**Supplementary Note: Sequential edits to a nanobody directed at allantoicase**

The target was allantoicase from Pseudomonadota, possibly a single domain of it, and the binder was a nanobody.

Target sequence, numbered sequentially: MARLRVHGIPFRDWSAIGDNQQVDLAAALNGGRALACSDEHFGRMSNILNPNRGENMGDGWETARRRTPGNDWVIVALGHPGEIERIVVDTLHFKGNYPDSCSIQAAYVKGGTDSQIETQSLFWRELLPSQKLQMHAEHEFAEQIAPLGPVTHVRLNIFPDGGVSRLRLFGKVAR

Starting binder sequence, also numbered sequentially: QVQLQESGGGLVQAGGSLRLSCAASGNTFSTSAMGWYRQAPGKEREFVAAIDPYGDTKYADSVKGRFTISRDNAKNTVYLQMNSLKPEDTAVYYCASSPPLYWGQGTQVTVSS

The two are predicted to dock like this:
């Protein structure tokens, strides 16, 4: 009955991280968490924050084909506030069911319930403008990242739907 | 690429009503979330209401039961019906659409006591 346990966020000594040291702020091992998504019909949202390269499509986040207007999305809380400087969106194993494109919005959230955060995320500032995705590939972005300063949360948008194996959000810890 | 134009602001007595409109130009209105934010003097911009592409709505706690957001896709327009207005609702109201994020220029609402 593991359901009755409260699993803590993995420990990381953030005070030991250098001011210019790059870390994956989204990694589950660094306390990153996927909070909510539009759909995870074929694969769970939390999979994108795992440290390993994806083993198959089931080891990623995958949504059903959209039958309604809009796009699919996932909200990730960073393990620590930080300034994101390099992004990896990885579509490994998604050959016919990868998204056409993606974008990322971000904010520094100072409080609120998960429901409030989800609603506000619709209008967060753009961290990564729309980028075309390829099948079965890592996509690395740096120069395309908007200089938003420190953030605590991101919203990954995929258009219109499909699968993403991994998300990496490298940056500096905000003090 | 998207232009948002708010209208309908003005001066109103406490307890009164106003309806704000936001007309969108551009091709993506029906697939975007639309929303309203407001900014009072000396305060940060705060969320008021949102409506997603399929019509689901969300509201800030401070306006629930008093404000109603709606959209008319035929006119590419989003509305904010504001009832039972209070002096605390005085602010510049901004329309937004996302993704990608676009903001309107804002319309002043002043609620006198």
């Amino acid at each position: 009955m593991a359901r009755l346990r409260v699993h803590g966020i993995p420990f990381r000594d953030w005070s030991a991280i250098g001011d210019n040291q790059q870390v994956d702020l989204a990694a589950a091992l660094n306390g990153g968490r996927a909070l909510a998504c539009s759909d995870e019909h074929f694969g769970r949202m939390s999979n994108i924050l795992n440290p390993n390269r994806g083993e198959n499509m089931g080891d990623g986040w995958e949504t059903a084909r959209r039958r309604t207007p809009g796009n699919d999305w996932v909200i990730v809380a960073l393990g620590h506030p930080g300034e994101i400087e390099r992004i990896v969106v990885d579509t490994l194993h998604f050959k016919g069911n990868y998204p056409d494109s993606c974008s990322i919005q971000a904010a520094y959230v100072k409080g609120g319930t998960d429901s409030q955060i989800e609603t506000q995320s619709l209008f967060w500032r753009e961290l990564l403008p729309s980028q075309k995705l390829q099948m079965h590939a890592e996509h690395e972005f740096a120069e395309q990242i908007a200089p938003l300063g420190p953030v605590t949360h991101v919203r990954l948008n995929i258009f219109p739907d499909g699968g993403v194996s991994r998300l990496r959000l490298f940056g500096k810890v905000a003090r | 690429q998207v232009q948002l134009q708010e209208s309908g602001g003005g001066l109103v007595q406490a307890g009164g009503s106003l309806r704000l409109s936001c007309a969108a130009s551009g091709n993506t209105f029906s697939t975007s979330a639309m929303g309203w934010y407001r900014q009072a003097p000396g305060k940060e911009r705060e969320f008021v209401a949102a409506i997603d592409p399929y019509g689901d709505t969300k509201y800030a706690d401070s306006v629930k039961g008093r404000f109603t957001i709606s959209r008319d896709n035929a006119k590419n327009t989003v509305y904010l019906q504001m009832n039972s207005l209070k002096p605390e609702d005085t602010a510049v109201y901004y329309c937004a659409s996302s993704p990608p994020l676009y903001w309107g220029q804002g319309t002043q609402v002043t609620v006198s006591s």

Each outcome below condenses how a structure prediction model saw the interface; structures and outcomes alike were computed, not measured in a laboratory.

Candidate 1. The edits were A96L and L101F, both in CDR3 of the binder. After A96L and L101F, the binder was predicted to show a loss in affinity relative to the best design so far, which was still the starting design. Neither the old nor the new complex was placed with confidence, so no contacts could be compared. Both edits enlarged hydrophobic side chains, and the added bulk may have been hard to fit in a short loop. Neither edit was kept.

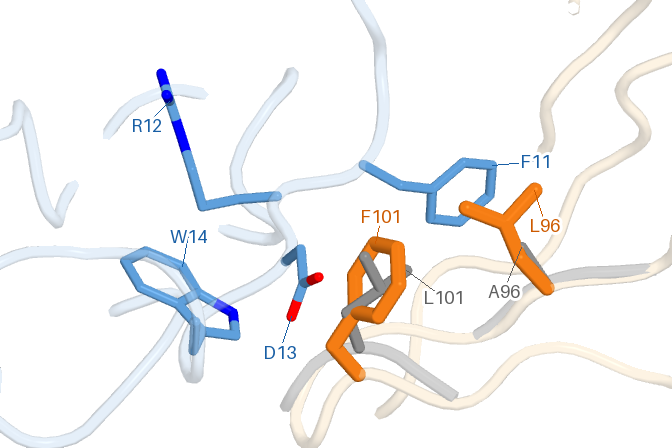
Close-up of A96L and L101F, with the old side chains in gray, the new ones in orange and target residues F11, R12, D13 and W14 in blue. Throughout, dashed lines are the polar contacts of just the one model drawn; the text counts only contacts that most of the models share.

Candidate 2. The edits were Y54K in CDR2 and A96F in CDR3. Predicted binding verdict, Y54K and A96F in the binder: worsened. Again there was no reliable placement before or after. Y54K exchanged an aromatic ring for a flexible, positively charged chain, while A96F put a large ring where a methyl group had been. Loss of the tyrosine's aromatic surface may have contributed, but the two effects could not be separated. The starting design stayed in place.

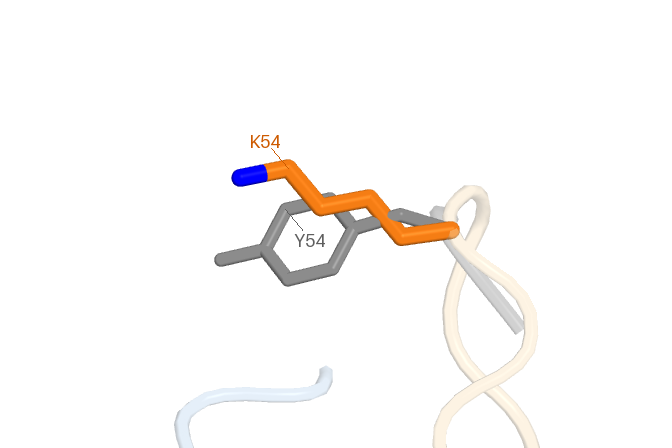
Close-up of Y54K, with no target residue close enough to be drawn.

Candidate 3. The edits were S97T and P100F, both in CDR3. Under S97T and P100F, the interface with the target was predicted to become weaker. S97T was a modest change that kept the hydroxyl group; P100F replaced a rigid proline with a bulky aromatic. Loss of that rigidity could have unsettled the loop, although without a dependable pose this remained a guess. Both edits were dropped.

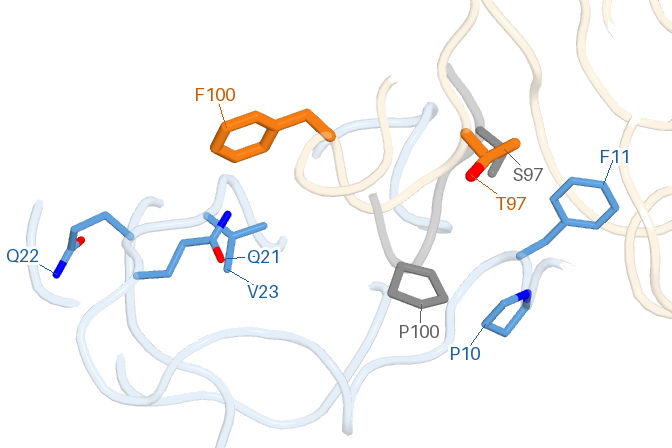
Close-up of S97T and P100F, with target residues P10, F11, Q21, Q22 and V23.

Candidate 4. The edits were S97E and P99T, also in CDR3. Upon S97E and P99T, the complex with the target was predicted to form less readily. One edit introduced a negative charge, and the other replaced a rigid, nonpolar proline with a polar residue. Either change might have disfavored binding, but no trustworthy contacts existed to show which. The starting design was retained.

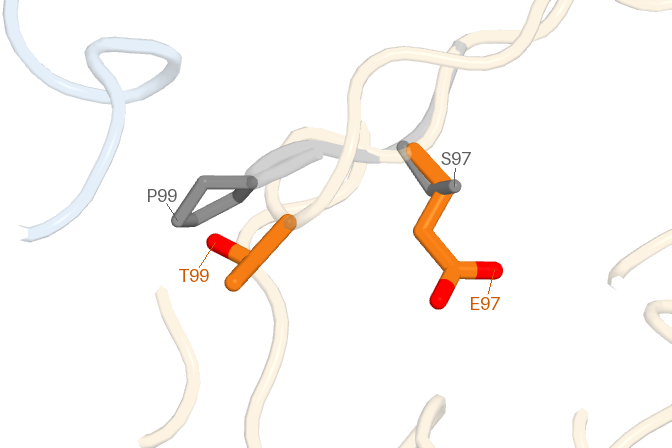
Close-up of S97E and P99T, with no target residue close enough to be drawn.

Candidate 5. The edits were T31K in CDR1 and G55W in CDR2. In terms of binding the target, T31K and G55W presumably made the binder inferior to the best design so far. The pair added a positive charge and a very large aromatic side chain. With neither complex confidently placed, the contacts offered no explanation, and the edits were not carried forward.

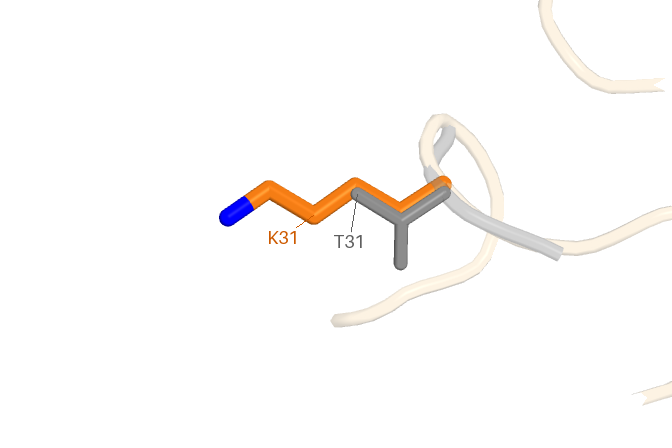
Close-up of T31K, with no target residue close enough to be drawn.

Candidate 6. The edits were A33V and G35P, both in CDR1. Per the model, binding after A33V and G35P, relative to the best design so far, moved downward. Valine was somewhat bulkier than alanine, and proline restricted a backbone position where glycine had allowed freedom. That restriction may have disturbed the loop, but the missing pose left this untested. The starting design remained the reference.

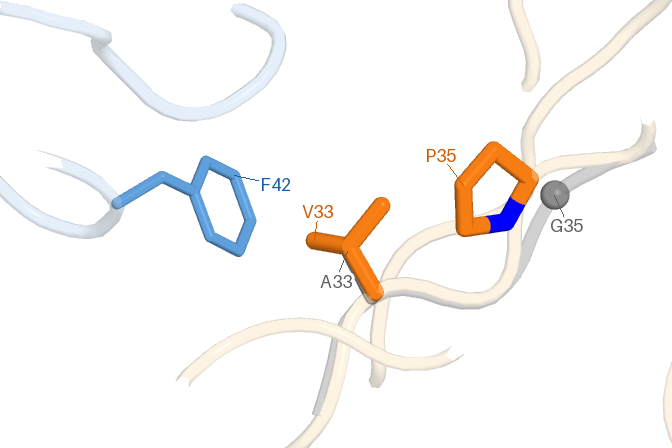
Close-up of A33V and G35P, with target residue F42.

Candidate 7. The edits were D52S in CDR2 and S98G in CDR3. After D52S and S98G, the binder was predicted to show a large gain in affinity over the best design so far. A confident pose now appeared, with S52 lightly touching target L122 and G98 lightly touching target F123. Removing a negative charge near nonpolar L122 may have helped, as may the smaller residue beside F123; the pair did not reveal which mattered. Both edits were carried forward.

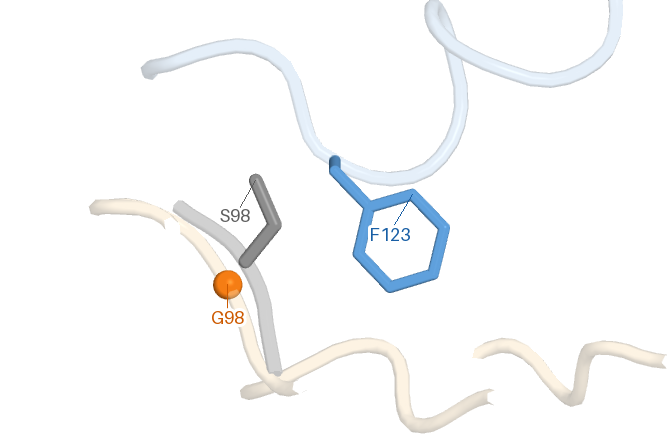
Close-up of S98G, with target residue F123.

Candidate 8. The edit was P99V in CDR3. Predicted binding verdict, P99V in the binder: much worsened. P99 had lain against target F123, W124 and R125, and V99 was modelled against the same three. K58 of the binder even gained packing against L122. The contacts therefore did not account for the drop; loss of proline's rigidity was one possible cause. P99 was kept.

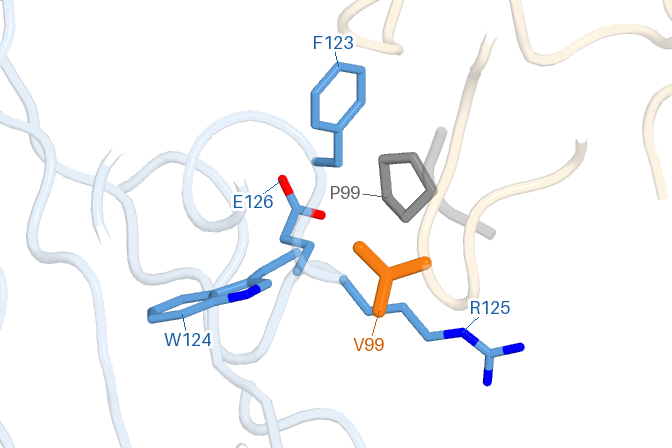
Close-up of P99V, with target residues F123, W124, R125 and E126.

Candidate 9. The edit was K58T in CDR2. Under K58T, the interface with the target was predicted to become weaker. K58 had packed against target E118 and T119 and formed a salt bridge with E118. T58 only grazed T119 and L122. The shorter, uncharged threonine could not replace the lysine's attraction to the acidic glutamate, which probably explained the decline. K58 was retained.

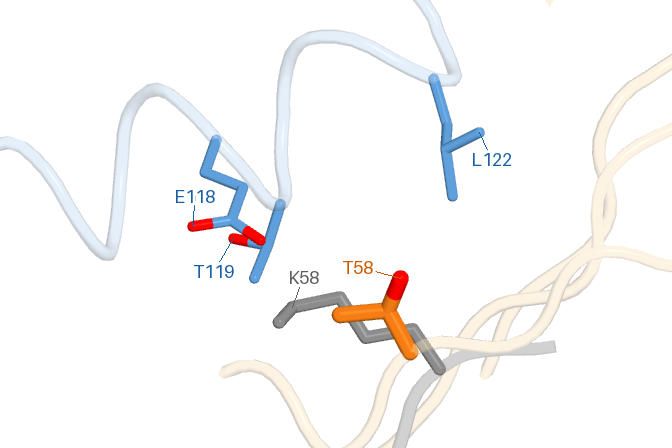
Close-up of K58T, with target residues E118, T119 and L122.

Candidate 10. The edit was A33F in CDR1. Upon A33F, the complex with the target was predicted to form far less readily. The small A33 had rested against target L122 and F123; with F33, the model no longer placed the binder confidently. Phenylalanine was nonpolar too, so its size was the likelier problem. Alanine stayed at position 33.

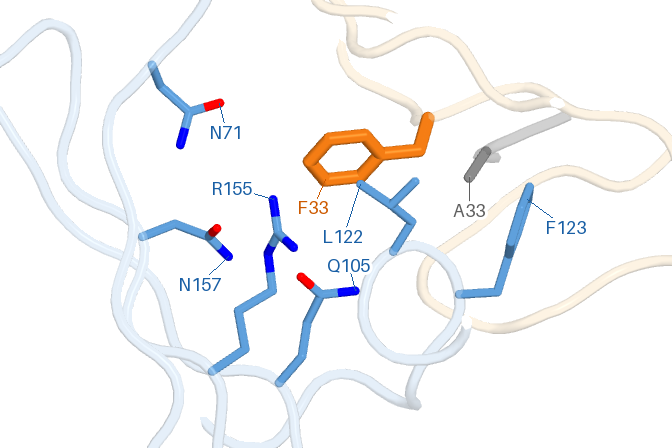
Close-up of A33F, with target residues N71, Q105, L122, F123, N157 and R155.

Candidate 11. The edit was D56N in CDR2. In terms of binding the target, D56N presumably made the binder superior to the best design so far. D56 had formed a salt bridge with target R66 and packed against G70. N56 kept the G70 contact, gave up the salt bridge, and gained a side-chain hydrogen bond to the backbone of N71. A neutral amide may have suited this spot better than a charged acid. D56N joined D52S and S98G.

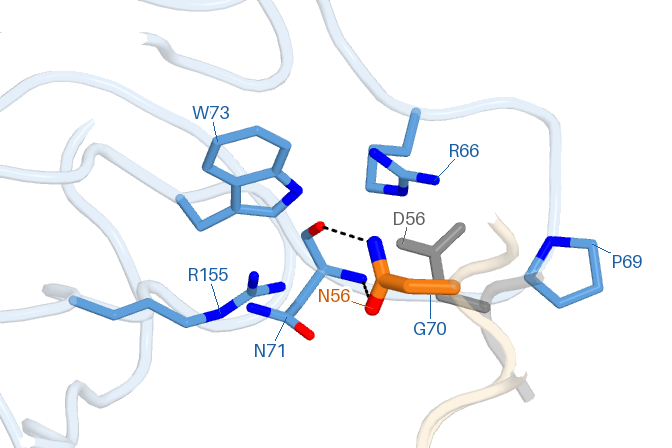
Close-up of D56N, with target residues R66, P69, G70, N71, W73 and R155.

Candidate 12. The edits were Y54L in CDR2 and L101G in CDR3. Per the model, binding after Y54L and L101G, relative to the best design so far, moved far downward. Y54 had packed on target F159 and shared a backbone-to-backbone hydrogen bond with G70; L54 held no steady contact. L101 had packed on F123; G101 instead made a backbone-to-backbone hydrogen bond with W124. The whole pose shifted, costing N56 its contacts with G70 and N71 and K58 its salt bridge with E118. New contacts from Y37 to F123 and E44 to K110 apparently did not compensate. Loss of two nonpolar surfaces was a plausible cause, but the edits could not be separated. Neither was kept.

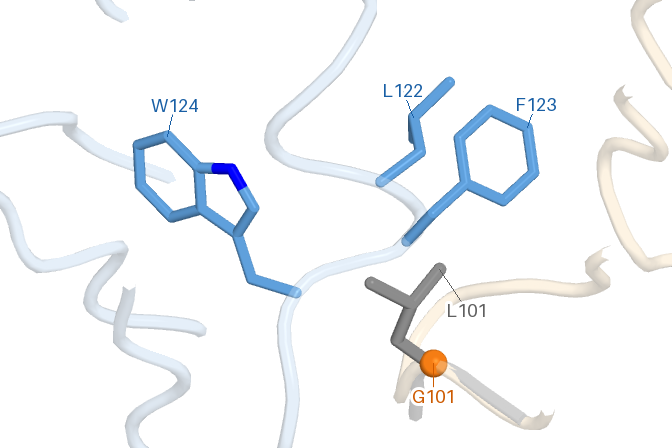
Close-up of L101G, with target residues L122, F123 and W124.

Candidate 13. The edits were Y54L and G55N, neighbors in CDR2. After Y54L and G55N, the binder was predicted to show a large loss in affinity relative to the best design so far. L54 still packed on target F159 but lost the backbone hydrogen bond with G70. N55, like G55, only skimmed P69 and G70. Nearby, N56 gained a hydrogen bond to N71 but lost its packing on G70. The weakened hold on G70 may have mattered, though neither edit could be blamed alone. Both were rejected.

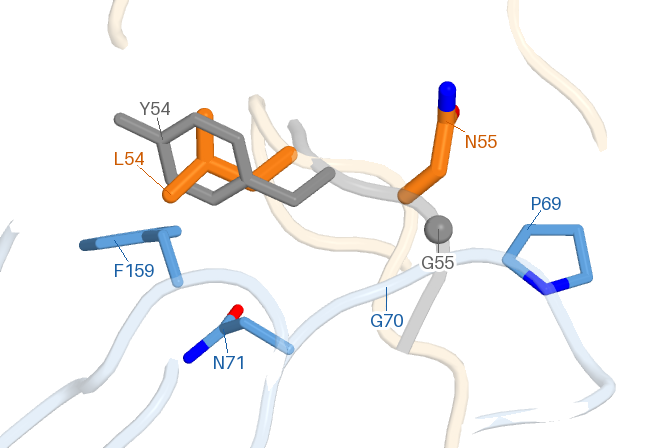
Close-up of Y54L and G55N, with target residues P69, G70, N71 and F159.

Candidate 14. The edit was L101D in CDR3. Predicted binding verdict, L101D in the binder: much worsened. L101 had packed on target F123, whereas D101 held no steady contact. A33 also lost its packing on L122 and P99 its packing on W124, while K58 gained packing on L122. A charged acid was probably a poor substitute for a nonpolar side chain beside an aromatic ring. L101 was kept.

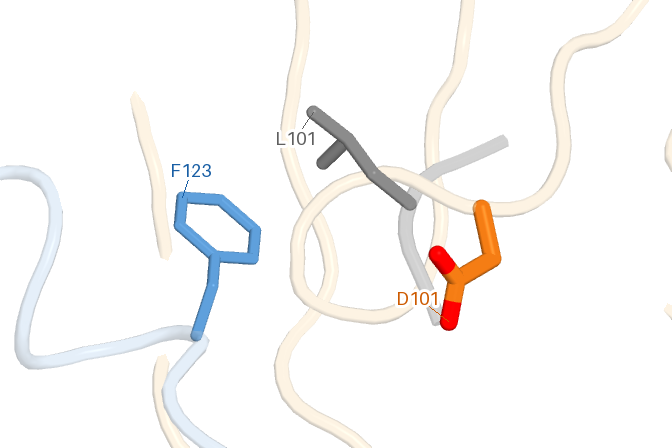
Close-up of L101D, with target residue F123.

Candidate 15. The edits were T31R in CDR1 and G55Y in CDR2. Under T31R and G55Y, the interface with the target was predicted to become stronger. Position 31 had no steady target contact before or after, and Y55 touched P69 and G70 as lightly as G55 had. The listed contacts thus did not explain the gain, nor did they show which edit was responsible. Both were carried forward.

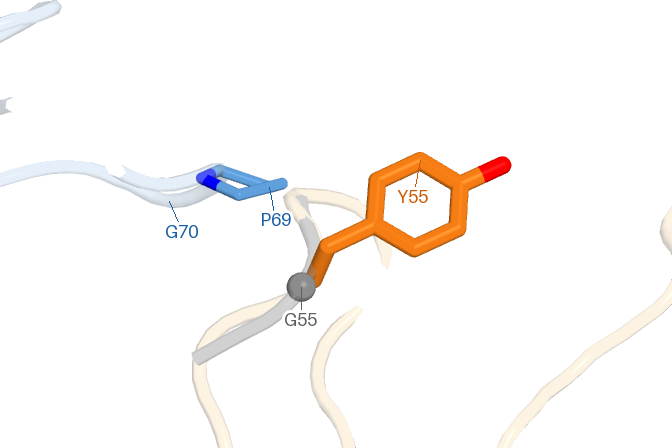
Close-up of G55Y, with target residues P69 and G70.

Candidate 16. The edits were N56D in CDR2 and G98S in CDR3. Upon N56D and G98S, the complex with the target was predicted to form far less readily. D56 still packed on target G70 but lost the hydrogen bond to the backbone of N71. S98 gained packing on F123 and a side-chain hydrogen bond to its backbone; Y37 also gained packing on F123, and Y54 on G70. Meanwhile P99 lost F123 and W124, and L101 lost F123. The new polar contact may not have repaid the lost nonpolar packing, but the edits were not tested apart. Neither was kept.

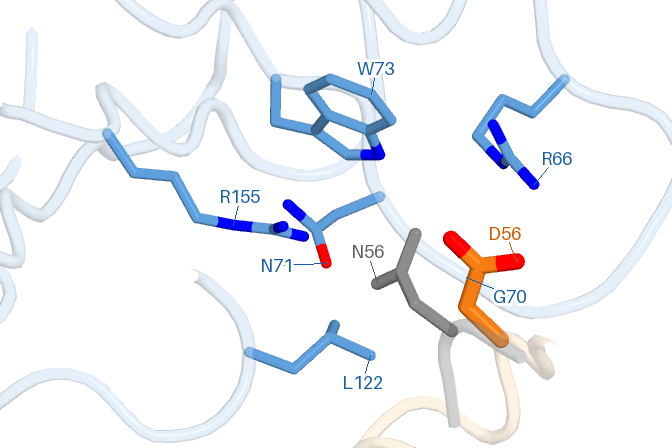
Close-up of N56D, with target residues R66, G70, N71, W73, L122 and R155.

The overall best was therefore candidate 15, carrying T31R, D52S, G55Y, D56N and S98G, and predicted to bind far better than the starting design: QVQLQESGGGLVQAGGSLRLSCAASGNTFSRSAMGWYRQAPGKEREFVAAISPYYNTKYADSVKGRFTISRDNAKNTVYLQMNSLKPEDTAVYYCASGPPLYWGQGTQVTVSS

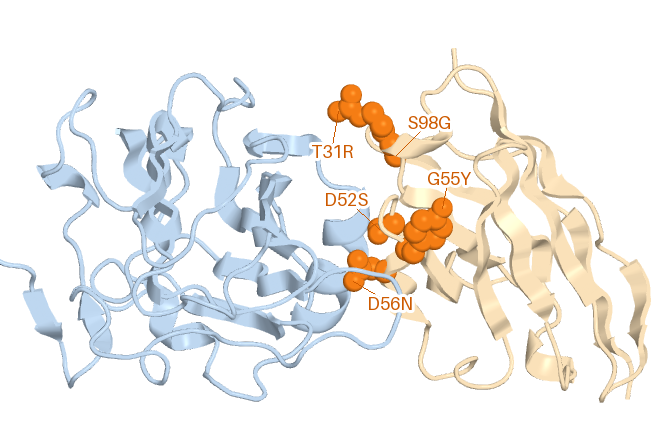
The whole final complex, with the target in pale blue, the binder in pale orange and the side chains that differ from the start as orange spheres.

What this target wants from a binder, as far as the predictions show, is a nonpolar center flanked by specific polar contacts. Around target F123, they favored a small residue at 33, with A50 packing nearby, and leucine at 101; phenylalanine at 33 and aspartate at 101 were each strongly disfavored alone. Proline was favored at 99, where valine fared far worse despite similar contacts. At 58, a long, positively charged side chain suited E118. At 56, asparagine was favored over aspartate, matching its hydrogen bond to the N71 backbone. Tyrosine at 54, which packed on F159 and bonded through its backbone to G70, was favored, though its replacements were tested only in pairs. Serine at 52 with glycine at 98, and arginine at 31 with tyrosine at 55, were favored only as pairs, so their separate contributions remain open. The predictions advise against bulk at 33, charge at 101, and loss of the proline at 99 or the lysine at 58.